Engineer: The target is the biofilm development protein YmgB/AriR from Cyanophyceae: MRTSPNQSNLTISQIVERIVSSGKLARREHLMLTSAILSDDKISEEERYQINRVFDYLQTGRLKFVD

The starting binder is an antibody Fv: VH: EVQLVESGGGLVQPGGSLRLSCAASGFTFSNYGMNWVRQAPGKGLEWVGQIGNKDFDGTTHYAESVKGRFTISRDDSKNSLYLQMNSLKTEDTAVYYCARDMGAGGGLLYWGQGTTVTVSS VL: DIVMTQTPLSLSVTPGQPASISCKSSQSLEHSYGISRLNWVLQKPGQSPQRLIYEASRRDSGVPDRFSGSGSGTDFTLKISRVEAEDVGVYYCMQDRDTITFGQGTKLEIK

Folding the sequences together gives this model.
């Protein structure tokens, strides 16, 4: 059950939107998103989708690391 | 505000050459891939080719119908995209659009207004 | 080469009624992470194309919520819940999974 105090969903979505819009990914952001998906049973389906957007774009060369 | 403005279209005879330009503003041009898309009169959209951003050393890809005749280039210091068209054929007659990839987004979010190329005797 | 096939190629709709456009690809538009590289583009009469939908179902900024995209893999649908006069034009599906390919276009008219 997802509750109203769950601000992590909005936080992941906000971070992903900034990354996708800029085309730039910081290594700390990559680590954070990797850690979030490894915590599989603690993230929502929308959060998983947003993390997968970043990974797909990185794999296909539409993002670059900035550091 | 993102803006793309094509120029350089005109009337040219078969076998001739023409160079199109696309002036970009409102974004960091060097961070984005760029595409050319054309539309023949009364026809649908046809992708012409693309050029990668600086992180991909400006690698280019072309539709088979233009390969070997068209060359895409960019000048990041002038925020400009170019299409050099050689050995033009009547079937190259079209409105030519430049369109930006959305960095990580892809999908040609921003388009110019187009410039018309007419290849005719 | 990924071939994109749209149906119908022409659609005449009474204002306020729904419209639905199908797009099928010859190959899956997903990468290994399950993101469909399918876009919907509208060209209004006398205008440049404008993107409406990316990643199969994500609306671009400023696109009315009466437009919705769905589908995955090879089968995709664009729906307009209530067609308005401003929606007339030609709708293209477009893949950017491997280079770029457009569907043939679907002309939407008001009757």
């Amino acid at each position: 059950m997802r509750t109203s105090p769950n601000q992590s969903n909005l936080t992941i979505s906000q971070i992903v939107e900034r990354i996708v819009s800029s085309g730039k990914l910081a290594r700390r952001e990559h680590l954070m998103l990797t850690s979030a998906i490894l915590s599989d049973d603690k993230i929502s389906e929308e959060e998983r989708y947003q993390i997968n957007r970043v990974f797909d774009y990185l794999q296909t060369g539409r993002l670059k690391f900035v550091d | 505000e993102v803006q793309l403005v094509e120029s350089g279209g005109g009337l040219v005879q078969p076998g001739g050459s023409l160079r199109l330009s696309c002036a970009a503003s409102g974004f960091t041009f060097s961070n984005y891939g760029m595409n050319w898309v054309r539309q023949a009169p009364g026809k649908g959209l046809e992708w012409v080719g693309q050029i990668g951003n600086k992180d991909f050393d400006g690698t280019t890809h072309y539709a088979e119908s233009v390969k070997g005749r068209f060359t895409i280039s960019r000048d990041d210091s002038k925020n400009s995209l170019y299409l050099q068209m050689n050995s033009l054929k009547t079937e190259d007659t079209a409105v030519y659009y430049c369109a930006r990839d959305m960095g990580a987004g892809g999908g040609l979010l921003y388009w110019g207004q187009g410039t018309t190329v007419t290849v005719s005797s | 080469d990924i071939v994109m096939t749209q149906t119908p190629l022409s659609l005449s709709v009474t204002p306020g009624q729904p419209a639905s456009i199908s797009c099928k690809s010859s190959q899956s538009l997903e990468h290994s992470y399950g993101i469909s590289r399918l876009n919907w583009v509208l060209q209004k009469p006398g205008q440049s194309p404008q993107r409406l939908i990316y990643e199969a179902s994500r609306r671009d900024s400023g696109v009315p919520d009466r437009f919705s995209g769905s589908g995955s893999g090879t089968d995709f649908t664009l729906k307009i819940s209530r067609v308005e006069a401003e929606d007339v034009g030609v709708y293209y599906c477009m893949q950017d999974r491997d280079t770029i390919t457009f569907g043939q276009g679907t002309k939407l008219e008001i009757k």

Where do they meet?

Analyst: The light chain covers the target's helical stretch from E46 to T60, while the heavy chain reaches target S21 and the loop from G61 to K64. Numbering is sequential along each chain, with no antibody scheme applied. Every structure and outcome here is computed, and none is measured.

Engineer: The first step is light R37Y. Is its effect on affinity enhancing, neutral or detrimental?

Analyst: Strongly enhancing, by prediction, so this becomes the incumbent, the design that further changes build on. In CDR-L1, the arginine forms a salt bridge with target D56 and a hydrogen bond with T60, but sits near the positive R62. Tyrosine lies against target D56, Y57, T60 and R62, plausibly replacing repulsion with broad packing. Meanwhile, heavy N31 gains a hydrogen bond to target K24, and heavy D55 moves its salt bridge from target K64 to K24, adding a backbone hydrogen bond to K64.

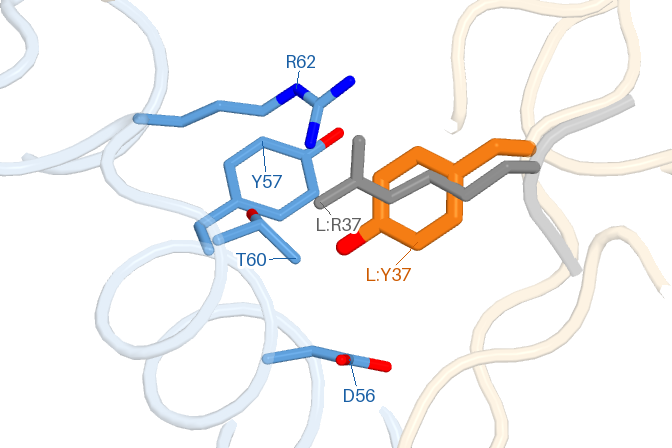
Light R37Y, with the old side chain gray, the new one orange, and target D56, Y57, T60 and R62 blue. Only one of the repeated predictions is pictured each time, with dashes for its possible hydrogen bonds; only those that persist from model to model count as bonds in the text.

Engineer: Would heavy G33A compromise the binder's hold?

Analyst: Unlikely; the predicted hold stays about the same, and the incumbent stands. Neither residue at this CDR-H1 position keeps contact with the target. Heavy N31 loses its hydrogen bond to target K24, apparently at little cost.

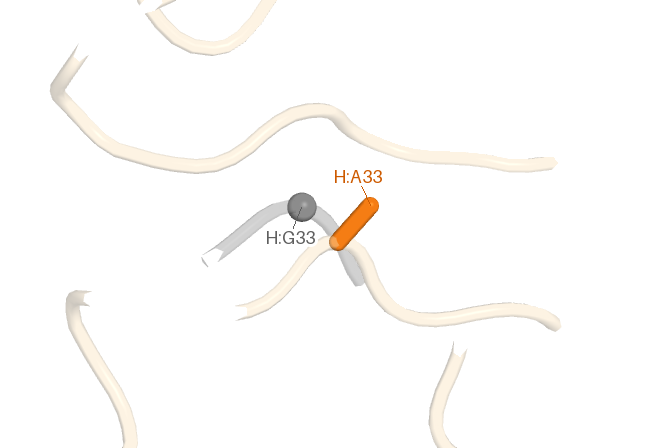
Heavy G33A, with no target residue near enough to draw.

Engineer: Does heavy F56L make the association less stable?

Analyst: Yes, the modelled association is less stable, so phenylalanine stays. From CDR-H2, its ring rests along target G61, R62, L63 and K64, whereas leucine finds no lasting contact. Heavy A104 picks up target L63, but the heavy chain loses bonds to target K24 and S21. A flat side chain may suit this loop better than a branched one.

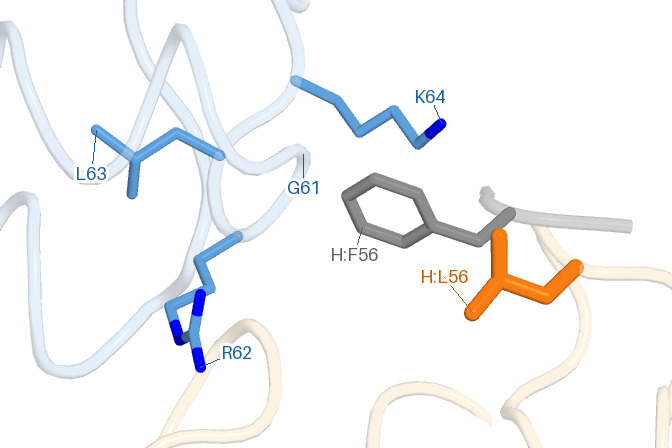
Heavy F56L beside target G61, R62, L63 and K64.

Engineer: Do you estimate that light Y37V improves, impairs or maintains binding?

Analyst: It is predicted to impair binding severely and is dropped. The variant has no reliable placement on the target, so its contacts are unknown. Valine is probably too short to fill the space tyrosine occupies against target D56, Y57, T60 and R62, which suggests that merely avoiding a positive charge here is insufficient.

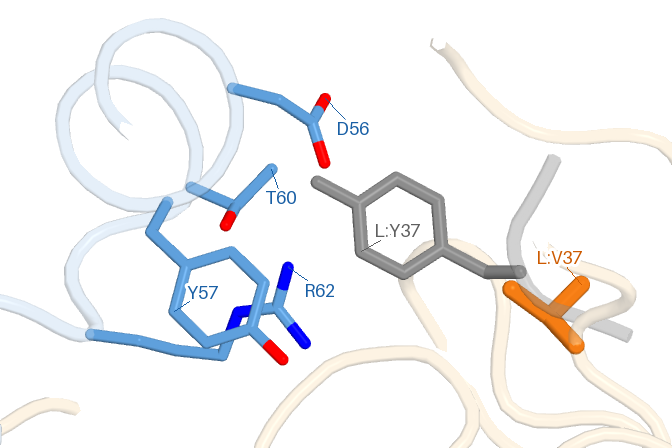
Light Y37V with target D56, Y57, T60 and R62.

Engineer: Does heavy F56M show enhanced affinity over the incumbent?

Analyst: No, predicted affinity is diminished, and the incumbent stays. Like leucine, methionine fails to settle on the target's G61 to K64 loop. Hydrogen bonds from heavy N31 to target K24 and heavy Y32 to target S21 disappear, and light R58 approaches the like-charged target R53. Hydrophobicity alone seems unable to replace the ring.

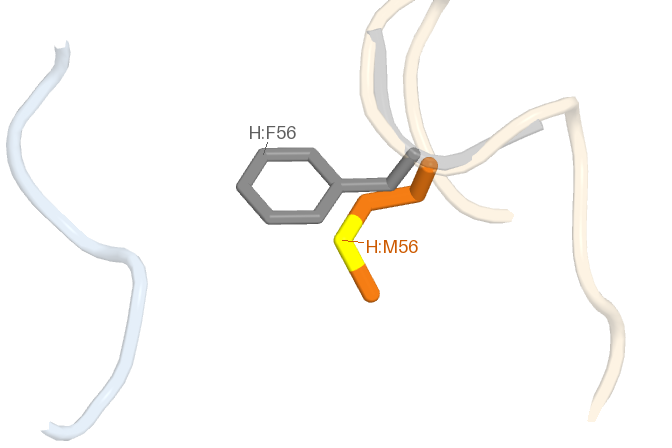
Heavy F56M, with the old binder overlaid on the new pose and no target residue near enough to draw.

Engineer: How would you classify heavy Y32T + light T99G?

Analyst: As enhancing computed affinity, and both changes join the incumbent. Heavy Y32 in CDR-H1 touches target S21 and hydrogen-bonds to its backbone; threonine gives that up. Light position 99 in CDR-L3 has no stable contact before or after. Heavy A104 takes over target L63 from heavy F56, and heavy N31 releases target K24. These contacts do not explain the gain, and neither change can be credited alone.

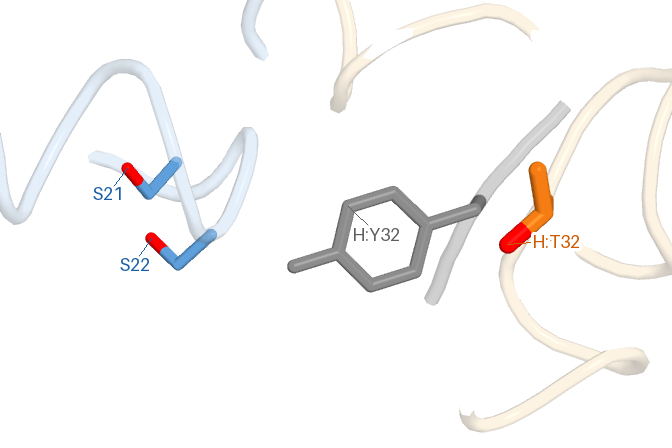
Heavy Y32T near target S21 and S22.

Engineer: Is light R58N + light R97E likely to compromise the hold?

Analyst: Yes, the predicted hold is far weaker, and the pair is discarded. No dependable pose emerges. In the incumbent, light R58 in CDR-L2 pairs with target E46 and leans on Y49, while light R97 in CDR-L3 only grazes target R62. Losing the salt bridge may matter, but the effects of the changes are not separated.

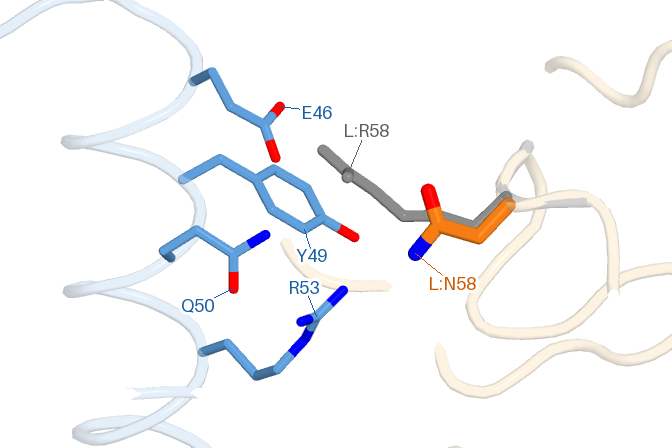
Light R58N overlaid on the earlier pose, with target E46, Y49, Q50 and R53.

Engineer: Does light H31D + light R58N destabilize the association?

Analyst: Yes, greatly in the prediction, so neither is kept. Again the binder cannot be placed with confidence. Light H31 in CDR-L1 hydrogen-bonds to target D56 and sits against D56, Q59 and T60. Aspartate there would face another carboxylate, possibly adding repulsion to the loss of the light R58 salt bridge.

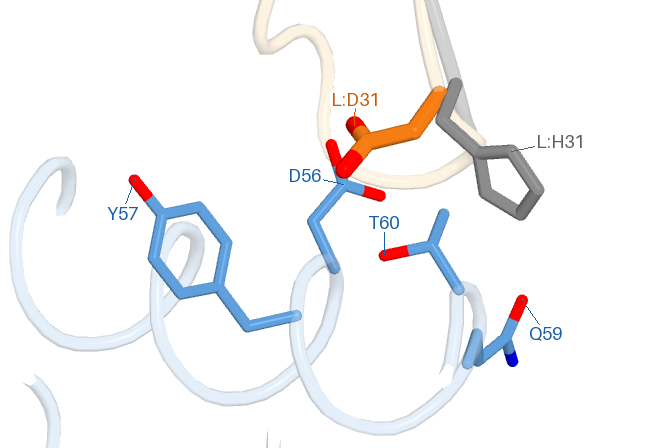
Light H31D overlaid on the earlier pose, with target D56, Y57, Q59 and T60.

Engineer: What is your estimate for light I35E?

Analyst: Binding is expected to be badly impaired, so isoleucine remains. This CDR-L1 residue nestles among target Y49, N52, R53 and D56, with its backbone hydrogen-bonded to D56. The glutamate variant yields no trustworthy pose. Partly burying a negative charge beside target D56 probably costs more than nearby R53 could repay.

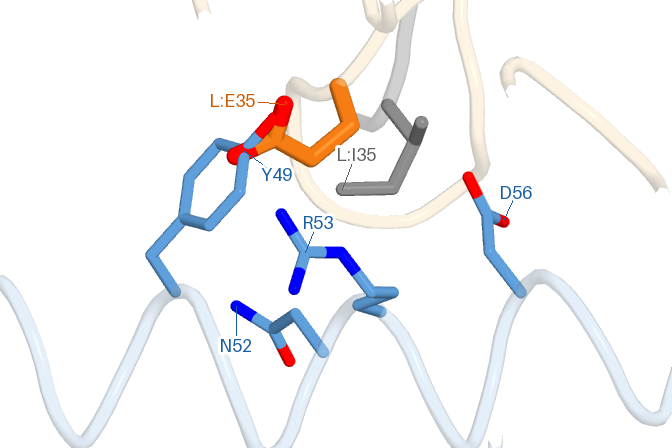
Light I35E overlaid on the earlier pose, with target Y49, N52, R53 and D56.

Engineer: Does heavy A104V + light H31S have higher affinity than the incumbent?

Analyst: No, modelled affinity is lower, and the pair is set aside. At heavy 104 in CDR-H3, alanine contacts target R62 and L63, while valine contacts V20, Y57 and L63. The serine keeps histidine's hydrogen bond to target D56 but loses its packing against D56, Q59 and T60. Light Y33 also loses its backbone bond to target D56, though heavy D55 gains contact with target K64. Thinner CDR-L1 packing could be responsible, but valine may contribute.

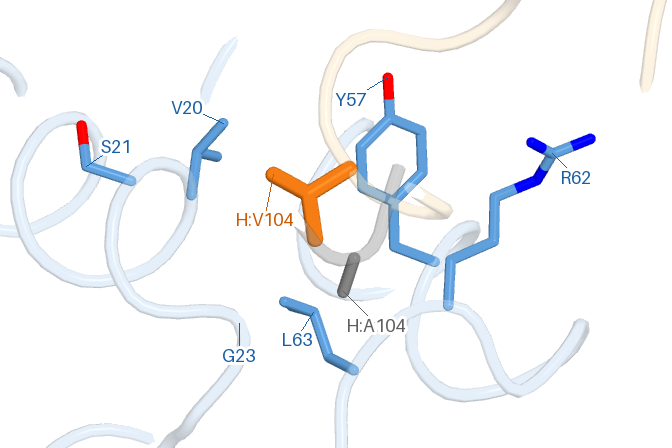
Heavy A104V among target V20, S21, G23, Y57, R62 and L63.

Engineer: Is light H31S + light R58N enhancing, neutral or detrimental?

Analyst: Detrimental to predicted affinity, so the incumbent holds. Serine again retains only the hydrogen bond to target D56, and light Y33 again loses its backbone bond there. Asparagine hydrogen-bonds to target Y49, giving up arginine's packing and its salt bridge to target E46. The setback is smaller than with light H31D + light R58N, so in this background serine is better tolerated than aspartate, consistent with repulsion from target D56.

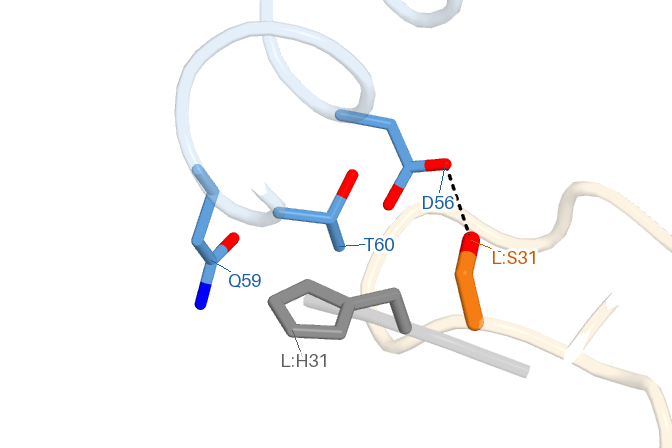
Light H31S beside target D56, Q59 and T60.

Engineer: Would light H31Y + light E55L loosen the hold?

Analyst: Yes, it is expected to loosen drastically, and the pair is rejected. There is no credible pose to inspect. Light E55 in CDR-L2 hydrogen-bonds to target Y49 and Y57 and forms a salt bridge with R53, none of which leucine can do. Tyrosine might also crowd histidine's place by target D56 and T60. Either change could account for the result.

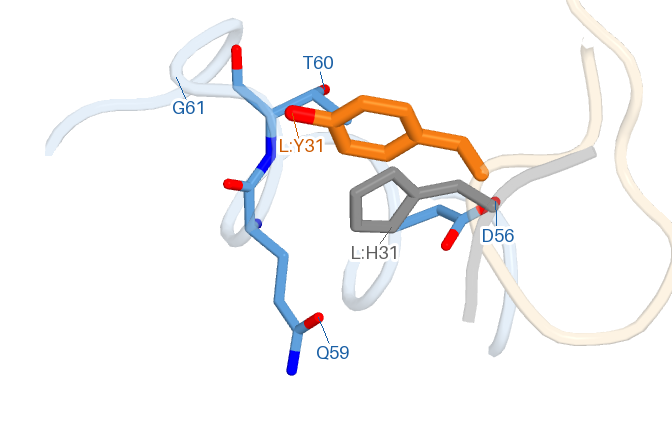
Light H31Y overlaid on the earlier pose, with target D56, Q59, T60 and G61.

Engineer: Is the association less stable with heavy G58Y + light R97L?

Analyst: No, it is computed to be more stable, and this becomes the incumbent. Heavy position 58 in CDR-H2 makes no persistent contact with either residue. Light R97 skims target R62, and leucine skims both T60 and R62, while light Y37 gains packing and a hydrogen bond with target T60. Removing a positive charge near target R62 may help, though this step does not isolate it.

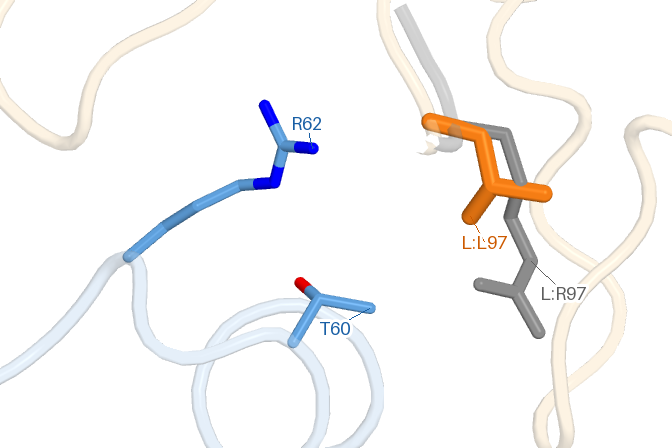
Light R97L near target T60 and R62.

Engineer: Would heavy M102L + heavy A104E improve, impair or maintain binding?

Analyst: It roughly maintains predicted binding, leaving the incumbent in place. In CDR-H3, leucine loses methionine's faint contact with target V20 and S21. Alanine by now shares a backbone hydrogen bond with target V20 and fits against V20, R62 and L63; glutamate only brushes V20 and Y57. Light E55 shifts its packing from target R53 to Y49, light I35 leaves target N52, and light R58 nears target R53. The contacts do not explain why this costs so little.

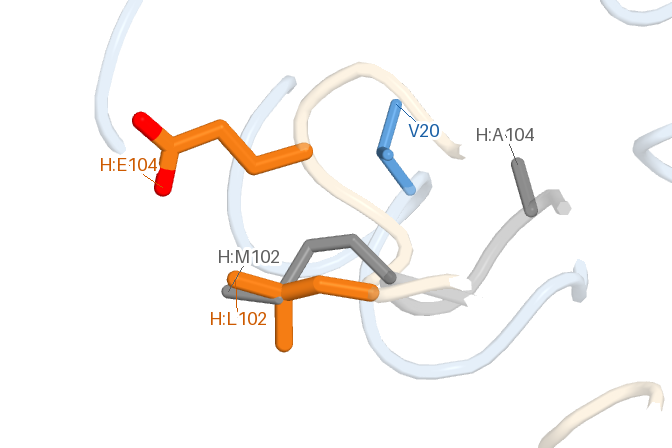
Heavy M102L + heavy A104E by target V20, with the old binder overlaid on the new pose.

Engineer: Does heavy D55Q + heavy A104R enhance affinity over the incumbent?

Analyst: No, computed affinity is greatly diminished, and neither is carried forward. In CDR-H2, glutamine trades the salt bridge with target K24 for a backbone hydrogen bond to K64. Arginine loses alanine's contacts and only just reaches target T60, G61 and R62. The pose shifts, with light H31 and G34 losing contacts to target D56, and light Y37 its hydrogen bond to target T60. The missing salt bridge and a positive charge near target R62 are both plausible causes.

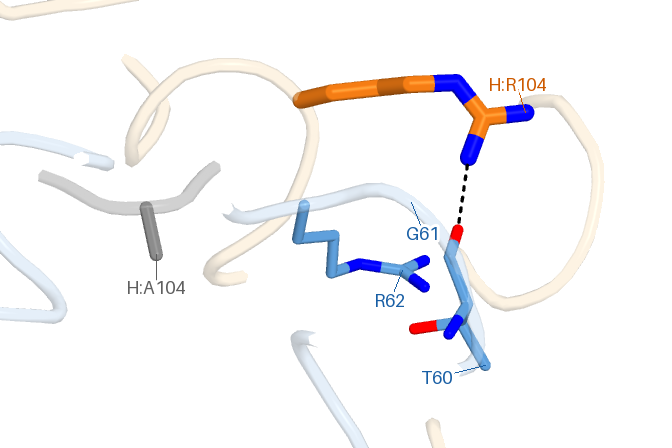
Heavy A104R by target T60, G61 and R62, with the old binder overlaid on the new pose.

Engineer: How do you classify heavy M102Y + heavy A104L?

Analyst: About neutral for predicted affinity, so the incumbent is unchanged. Tyrosine settles against target V20, which methionine hardly reaches. Leucine gives up alanine's packing and backbone bond to target V20, keeping only a slight touch on R62. Heavy D55 adds a backbone hydrogen bond to target K64. The gains and losses may cancel.

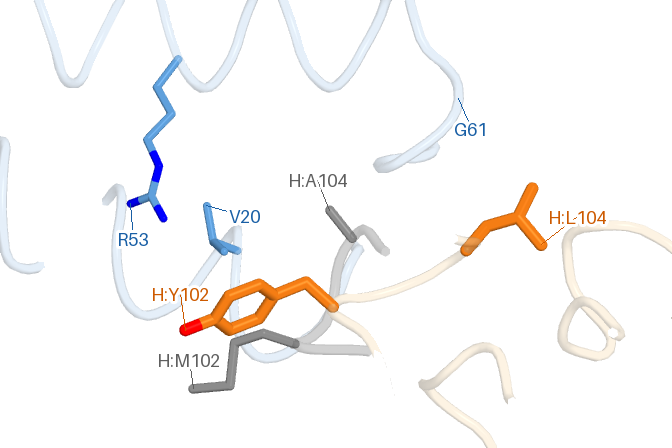
Heavy M102Y + heavy A104L with target V20, R53 and G61, the old binder overlaid on the new pose.

Engineer: Does heavy F56R + heavy G103Y make the association less stable?

Analyst: No, modelled stability is about the same, and the incumbent stays. Phenylalanine lies along target R62, L63 and K64; arginine keeps K64 and hydrogen-bonds to the G61 backbone. In CDR-H3, glycine scarcely meets target V20 and S21, whereas tyrosine rests on R62. Light Y37 loses its packing against target T60. Arginine's flat, polar end may substitute for the ring, or the new tyrosine may compensate.

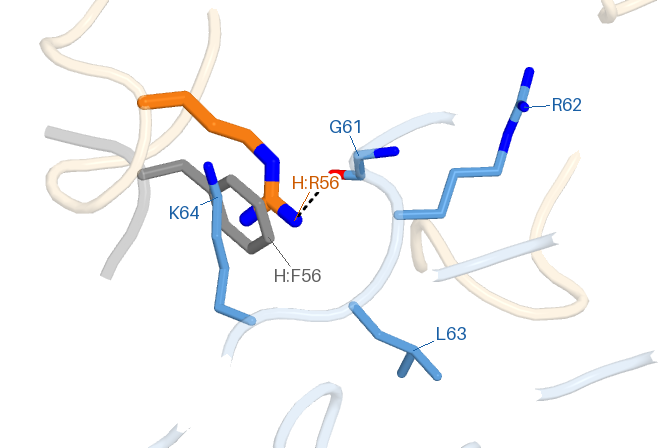
Heavy F56R beside target G61, R62, L63 and K64.

Engineer: Which design comes out best overall?

Analyst: The one carrying heavy Y32T + G58Y and light R37Y + R97L + T99G. It is predicted to bind far better than the start, with a confidently modelled interface: VH: EVQLVESGGGLVQPGGSLRLSCAASGFTFSNTGMNWVRQAPGKGLEWVGQIGNKDFDYTTHYAESVKGRFTISRDDSKNSLYLQMNSLKTEDTAVYYCARDMGAGGGLLYWGQGTTVTVSS VL: DIVMTQTPLSLSVTPGQPASISCKSSQSLEHSYGISYLNWVLQKPGQSPQRLIYEASRRDSGVPDRFSGSGSGTDFTLKISRVEAEDVGVYYCMQDLDGITFGQGTKLEIK

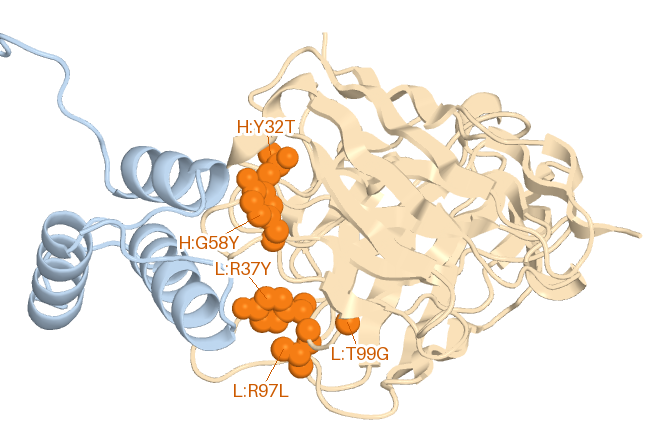
The final complex, with the target pale blue, the binder pale orange, and side chains that differ from the start as orange spheres.

Engineer: What does this target want from a binder?

Analyst: The predictions favor a CDR-L1 fitted closely around target D56. The clearest preference is tyrosine at light 37, which both packs and hydrogen-bonds, along with hydrophobic isoleucine at light 35. Light H31, Y33 and the G34 backbone complete that patch. Complementary charges surround it: light E55 with target R53, light R58 with target E46, light D96 with target R62, and heavy D55 with target K24. Support for these comes only from modelled contacts and combined changes.

On the target's G61 to K64 loop, the predictions favor phenylalanine at heavy 56 over leucine or methionine, with arginine tolerated alongside heavy G103Y. Alanine at heavy 104 fits against target V20, R62 and L63, although CDR-H3 accepts several paired replacements.

They disfavor valine or arginine at light 37 and acidic residues at light 31 or 35, beside target D56. Less directly, they also argue against giving up the surrounding salt bridges or adding positive charge at heavy 104, near target R62.